A phenylalanine sits on a loop of this gammaproteobacterial flavodoxin, offering an aromatic ring at a site rich in acidic and small polar residues. Here an 86-residue helical minibinder is varied against that surface.

Target sequence: MKKVVIVSGTVFGTSEEVAYAAEEMLQAQGIDVEYNNRVTYQQLAASEAEVLLVVTSTTGMGELPGALNVLVHELQDMPPQWAIKQGAIIALGDASYGETFCAGGEQVREMFAELGITELQPMLRLDGSATVTPELDAVPWIEQLISLLQA

Starting binder: SRLLHMIKRLYEQLKWLLEENPGHQDRIVIVMLRIQYAFGGELEQKYVDMIERLKKKKENGIPLSEQDMKDAIDFSEYIKEKIAQQ

All structures and outcomes below come from computational prediction, and none has been measured. Each step mutates the baseline, the highest-ranking binder so far, and only mutations that rank higher carry forward.

## Step 1: R2F

In the binder's first helix, Arg2 lies against the target's Tyr20 and forms a salt bridge with its Glu24. What does R2F do?

The variant ranks lower and has no reliable bound structure. Phenylalanine might pack against tyrosine, but it cannot pair with glutamate, which is the likely cost.

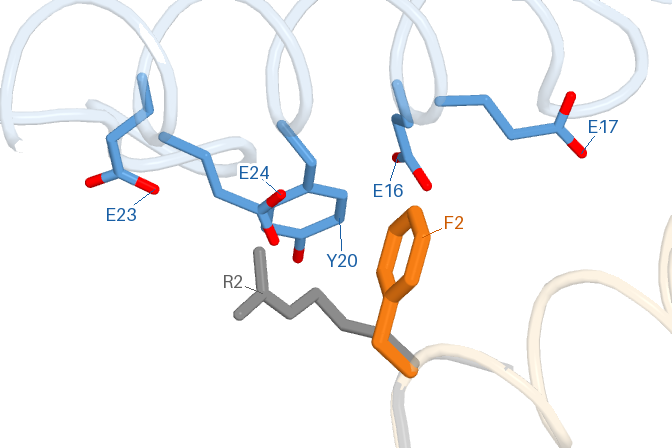
R2F is overlaid on the baseline pose, with the old side chain gray, the new one orange and target residues, including Tyr20 and Glu24, blue. Here and below, any dashes link polar atoms that lie close in one sampled model; the text goes by what most predictions agree on, which may be fewer bonds.

## Step 2: K58S

Lys58, in the binder's third helix, only grazes the target's Ser129. Does K58S matter?

It is predicted to be harmful, and the binder's placement becomes uncertain. So faint a contact explains little, though positive charge may help near an acidic target.

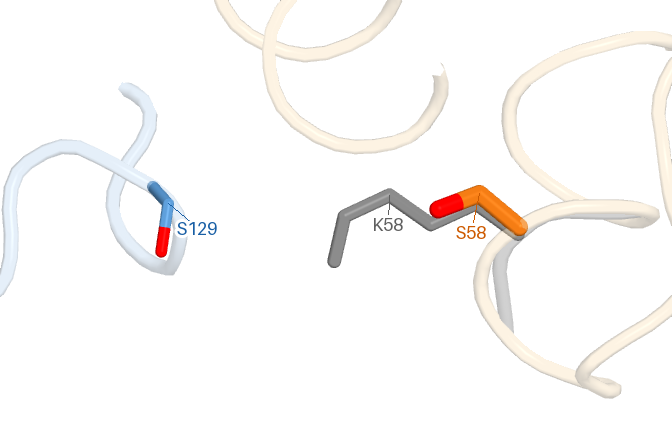
K58S is overlaid on the baseline pose beside target Ser129.

## Step 3: R9Y

The first helix's Arg9 rests on target Phe12 and Gly13 and pairs with Glu16. How does R9Y fare?

It ranks lower, with no dependable pose to inspect. A bulky, rigid ring may fit poorly against this loop.

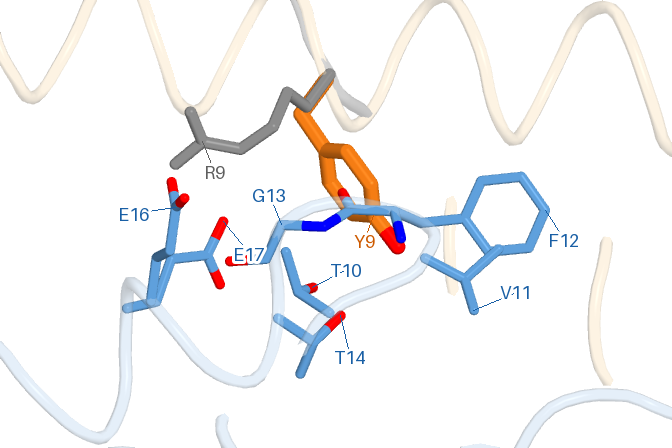
R9Y is superimposed on the baseline pose near target Phe12, Gly13 and Glu16.

## Step 4: R2W

R2W puts a large aromatic group where binder Arg2 meets target Tyr20 and Glu24. What follows?

The mutation is predicted to diminish binding. Its contacts are uncertain, but two aromatic replacements now suggest that ring surface cannot make up for arginine's charge.

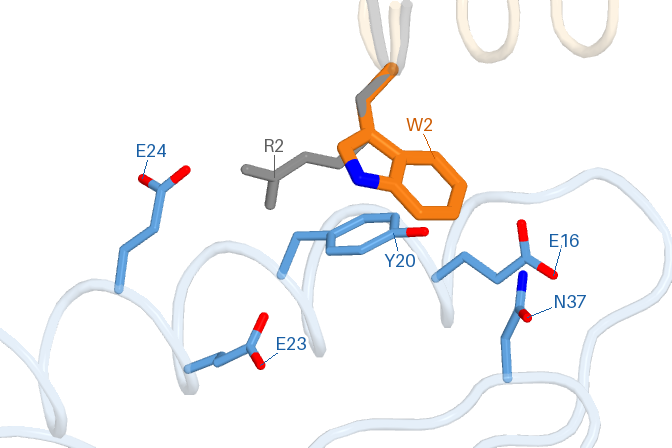
R2W is overlaid on the baseline pose near target Tyr20 and Glu24.

## Step 5: R34H

From the binder's second helix, Arg34 hydrogen-bonds to the target's Thr14 and Val132 backbone, pairs with Glu17 and lies against Val132 and Pro134. What is the effect of R34H?

The design ranks lower and lacks a trustworthy pose. Histidine, shorter and mostly neutral, probably cannot span these partners.

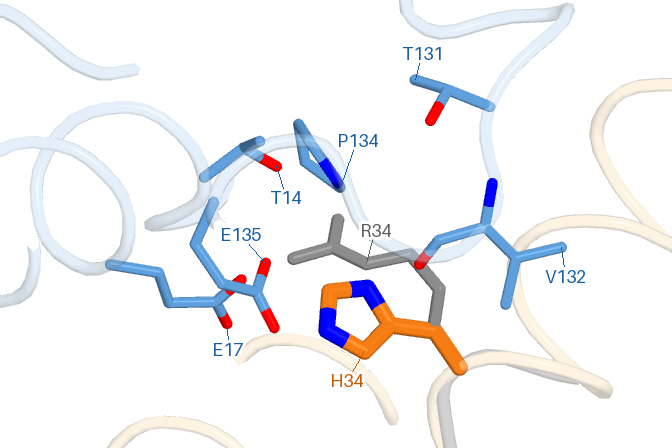
R34H is superimposed on the baseline pose near target Thr14, Glu17 and Val132.

## Step 6: R34V

Binder Arg34 makes nonpolar contacts with target Val132 and Pro134 alongside its polar ones. How does the hydrophobic R34V compare?

It is predicted to be harmful, and no clear binding arrangement emerges. Valine lacks both reach and side-chain hydrogen bonding, either of which could account for this.

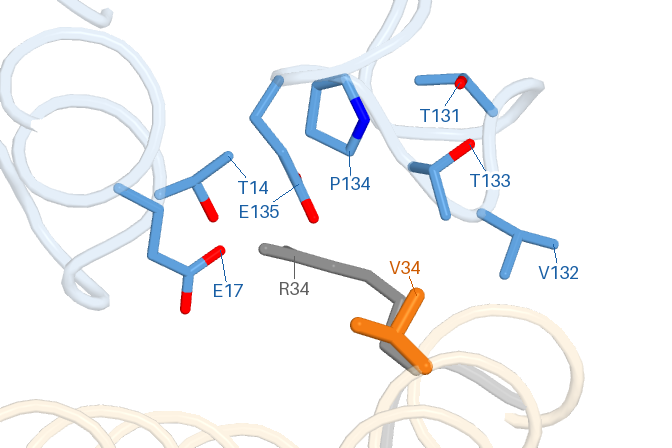
R34V is overlaid on the baseline pose near target Val132 and Pro134.

## Step 7: R9N

R9N shortens and neutralizes the arginine that touches target Phe12, Gly13 and Glu16. Which way does the ranking move?

The variant ranks higher and becomes the baseline. Asn9 keeps only the Phe12 contact, while binder Arg27 and Lys58 gain hydrogen bonds to the target backbone at Gly128 and Ser129, respectively. A compact residue may let the binder settle in a way that outweighs the lost salt bridge.

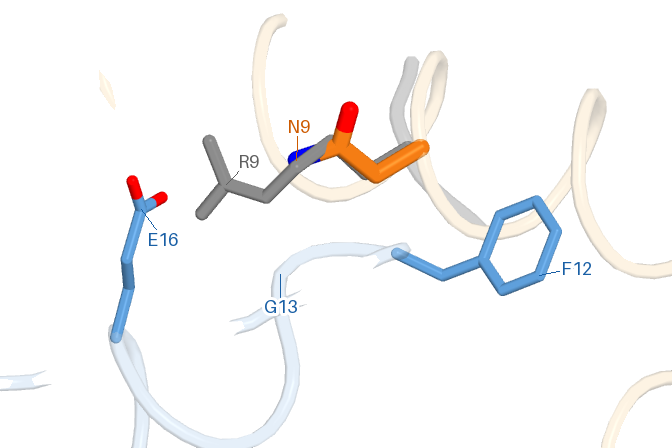
R9N is shown with target Phe12, Gly13 and Glu16.

## Step 8: H5L

His5, in the binder's first helix, hydrogen-bonds to target Glu16. What happens with H5L?

The mutation is predicted to be harmless, ranking about level, and is not kept. Leu5 makes no consistent target contact, so the histidine's bond seems to contribute little.

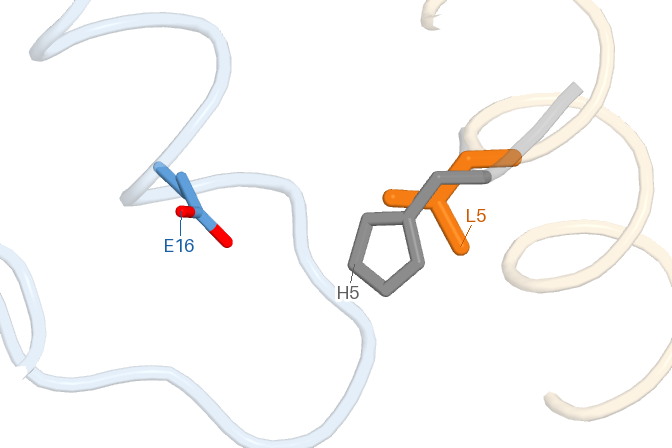
H5L appears beside target Glu16.

## Step 9: Q13E

Gln13, also in the first helix, leans on target Phe12. How does adding negative charge through Q13E play out?

It is predicted to boost binding and carries forward. Glu13 still touches Phe12, while binder Arg27 loses target Gly128 and binder Ile30 loses target Thr131. These contacts do not explain the gain.

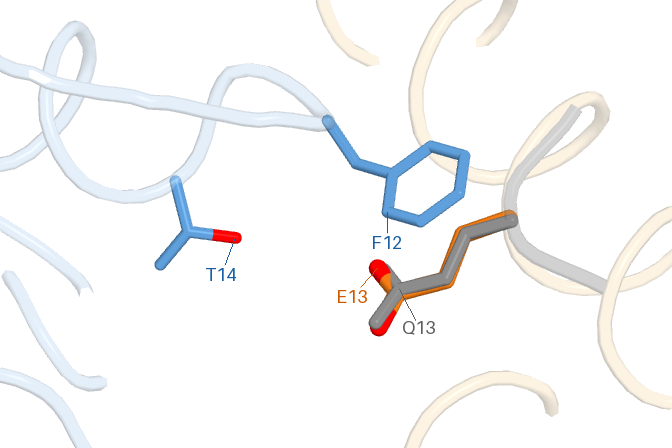
Q13E is shown near target Phe12 and Thr14.

## Step 10: R27H

The second helix's Arg27 forms a salt bridge with target Asp94. Where does R27H rank?

It ranks lower. His27 hydrogen-bonds to Asp94 and touches target Ser129, and binder Glu12 now meets target Phe12. These additions apparently cannot replace a long, charged side chain.

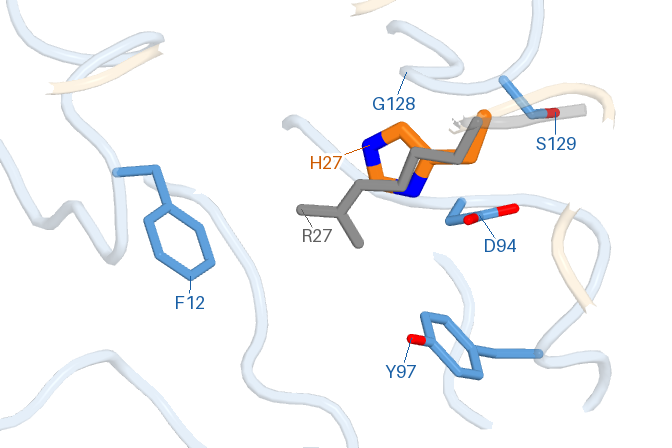
R27H appears with target Asp94, Gly128 and Ser129.

## Step 11: K58V

Binder Lys58 now donates a hydrogen bond to the backbone of target Ser129. What comes of K58V?

The change is predicted to diminish binding. Val58 has no lasting target contact, and binder Arg34 trades target Thr14 for Glu135 while Ile30 regains target Thr131. Like serine, valine probably lacks the reach or charge that suits this position.

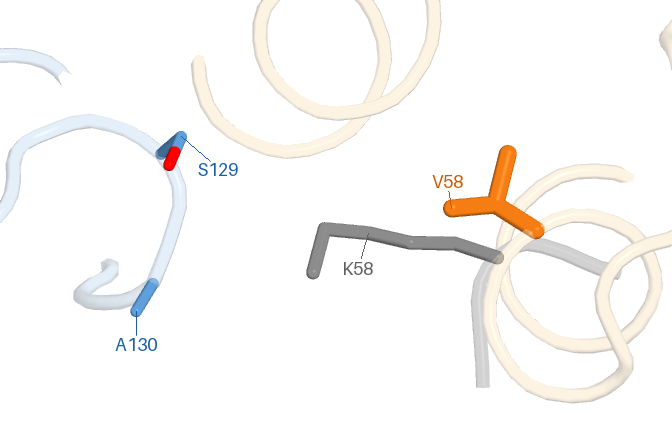
K58V is shown beside target Ser129 and Ala130.

## Step 12: N9H

Binder Asn9 contacts only target Phe12. What does a ring do here, in N9H?

The variant ranks lower, even though His9 keeps that contact, hydrogen-bonds to the Phe12 backbone and touches target Gly13. The contacts do not explain this, but a preference for compactness would fit arginine, tyrosine and histidine alike.

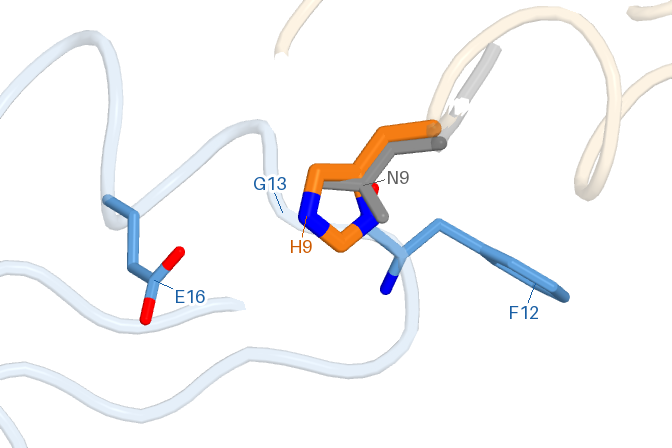
N9H appears near target Phe12 and Gly13.

## Step 13: R34Y

Binder Arg34 still bonds to target Thr14 and the Val132 backbone, lying along Val132 and Pro134. How does R34Y, with its ring and hydroxyl, perform?

It ranks far lower, and the complex cannot be modelled reliably. Together with histidine and valine, tyrosine points to a need for arginine's flexible length and charged tip.

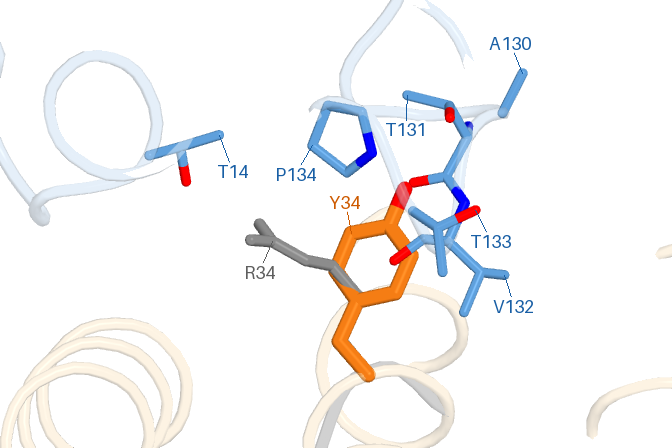
R34Y is superimposed on the baseline pose near target Thr14, Val132 and Pro134.

## Step 14: Y37L

Further along the second helix, Tyr37 rests against target Thr133. What is expected of Y37L?

It is predicted to be helpful and joins the baseline. Leu37 only brushes target Val132 and Thr133, but binder Ile30 regains target Thr131. The smaller side chain may let the helix sit better against this loop.

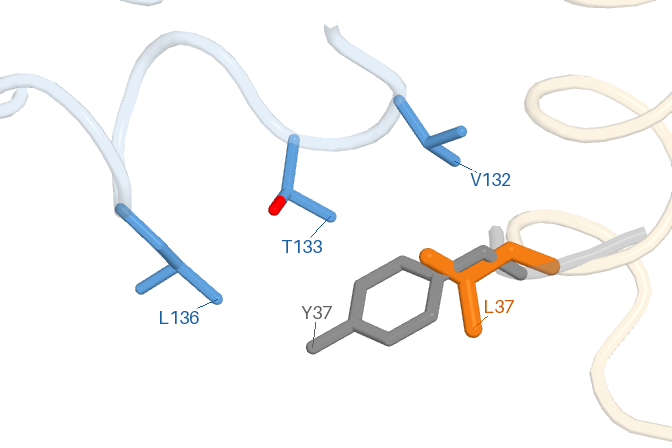
Y37L is shown with target Val132 and Thr133.

## Step 15: H5R and H24N

Binder His5 now scarcely reaches target Glu16, while His24, in a binder loop, hydrogen-bonds to target Ser96 and touches Tyr97. What do H5R and H24N do together?

The pair ranks higher, and both are kept. Arg5 forms a salt bridge with Glu16, and Asn24 hydrogen-bonds to target Asp94 and Ser96. Binder Arg27 exchanges Asp94 for the target's Gly128 backbone, and binder Arg34 exchanges target Thr14 for Glu135. Both new residues plausibly suit their acidic partners, but neither can be credited alone.

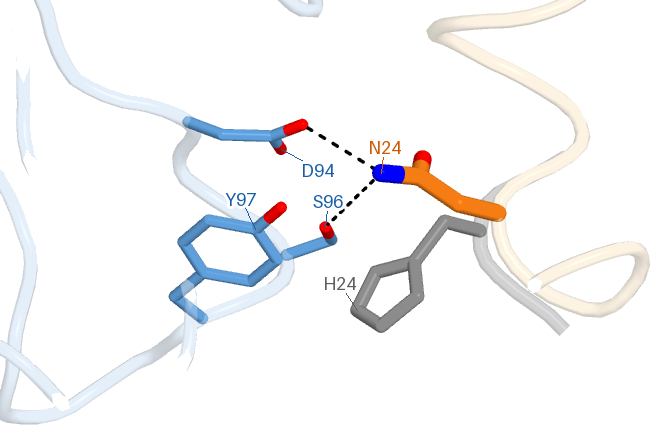
H24N appears with target Asp94, Ser96 and Tyr97.

## Step 16: I30A

The second helix's Ile30 nestles against the target loop from Ser129 through Val132. What does trimming it with I30A do?

The mutation is predicted to diminish binding sharply. Ala30 merely skims the loop, and binder Asn24 loses its bond to target Ser96. A methyl group probably leaves too much space unfilled.

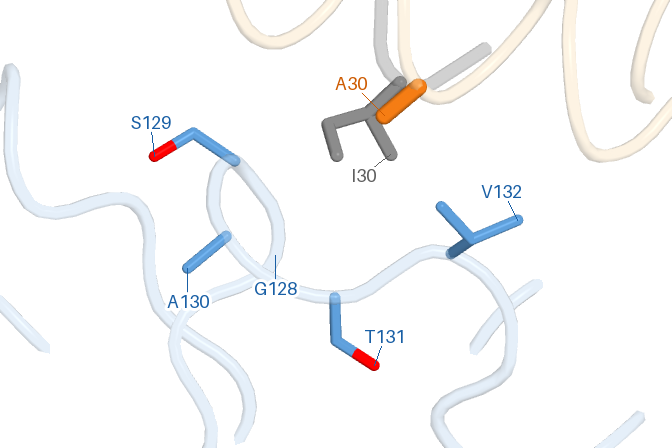
I30A is shown against target residues Gly128 through Val132.

## Step 17: I30M

I30M offers a similarly sized, unbranched side chain where Ile30 meets target Ser129 through Val132. How does it rank?

It ranks far lower. Met30 keeps most of the packing but misses target Ala130, and binder Arg27 gives up its bond to the target's Gly128 backbone while regaining Asp94. Taken with alanine, this suggests that isoleucine's branched shape matters as well as its bulk.

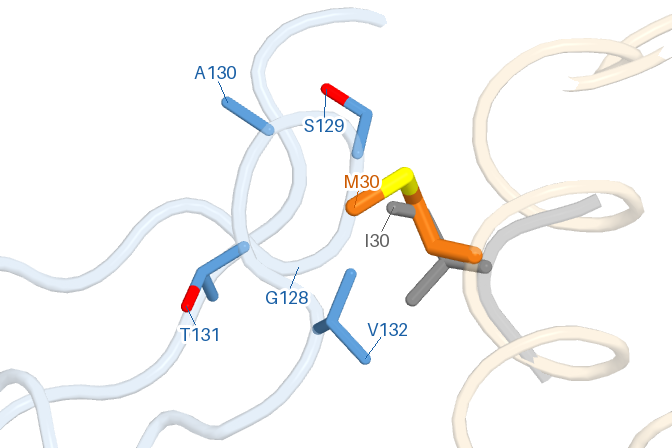
I30M appears against target residues Gly128 through Val132.

## What the target favors

The best design comes from step 15. It carries H5R, R9N, Q13E, H24N and Y37L, ranks far higher than the start and has a confidently predicted interface.

Final binder: SRLLRMIKNLYEELKWLLEENPGNQDRIVIVMLRIQLAFGGELEQKYVDMIERLKKKKENGIPLSEQDMKDAIDFSEYIKEKIAQQ

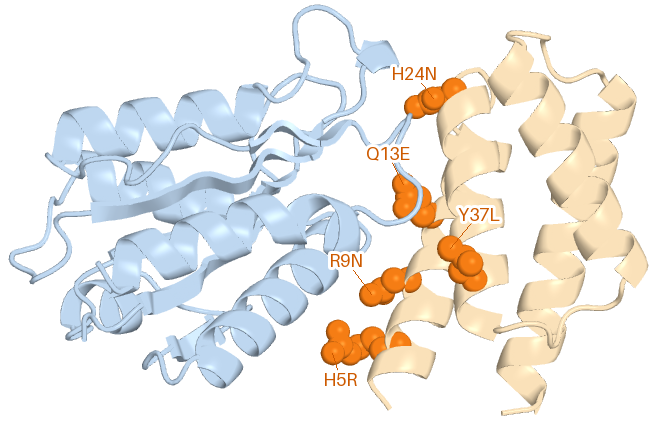
The final complex shows the target in pale blue and the binder in pale orange, with side chains that differ from the start as orange spheres.

The predictions favor a binder that grips the target's Gly128 to Val132 loop. Binder Ile30 supplies branched hydrophobic packing, with Leu33 alongside, while the long, positive side chains of Arg27, Arg34 and Lys58 hydrogen-bond to the loop's backbone. Nearby, leucine is preferred to tyrosine at binder position 37.

On the first helix, the favored design sets Arg2 against target Glu17 and Glu24, and Arg5 against target Glu16. It surrounds the target's Phe12 with its own compact Asn9, Glu12, Glu13 and Trp16. Binder Asn24 adds polar contacts to target Asp94 and Ser96, though its benefit cannot be separated from that of Arg5.

The predictions argue against aromatic rings at binder positions 2 and 9, shorter or neutral replacements at 27, 34 and 58, and a small or unbranched residue at 30.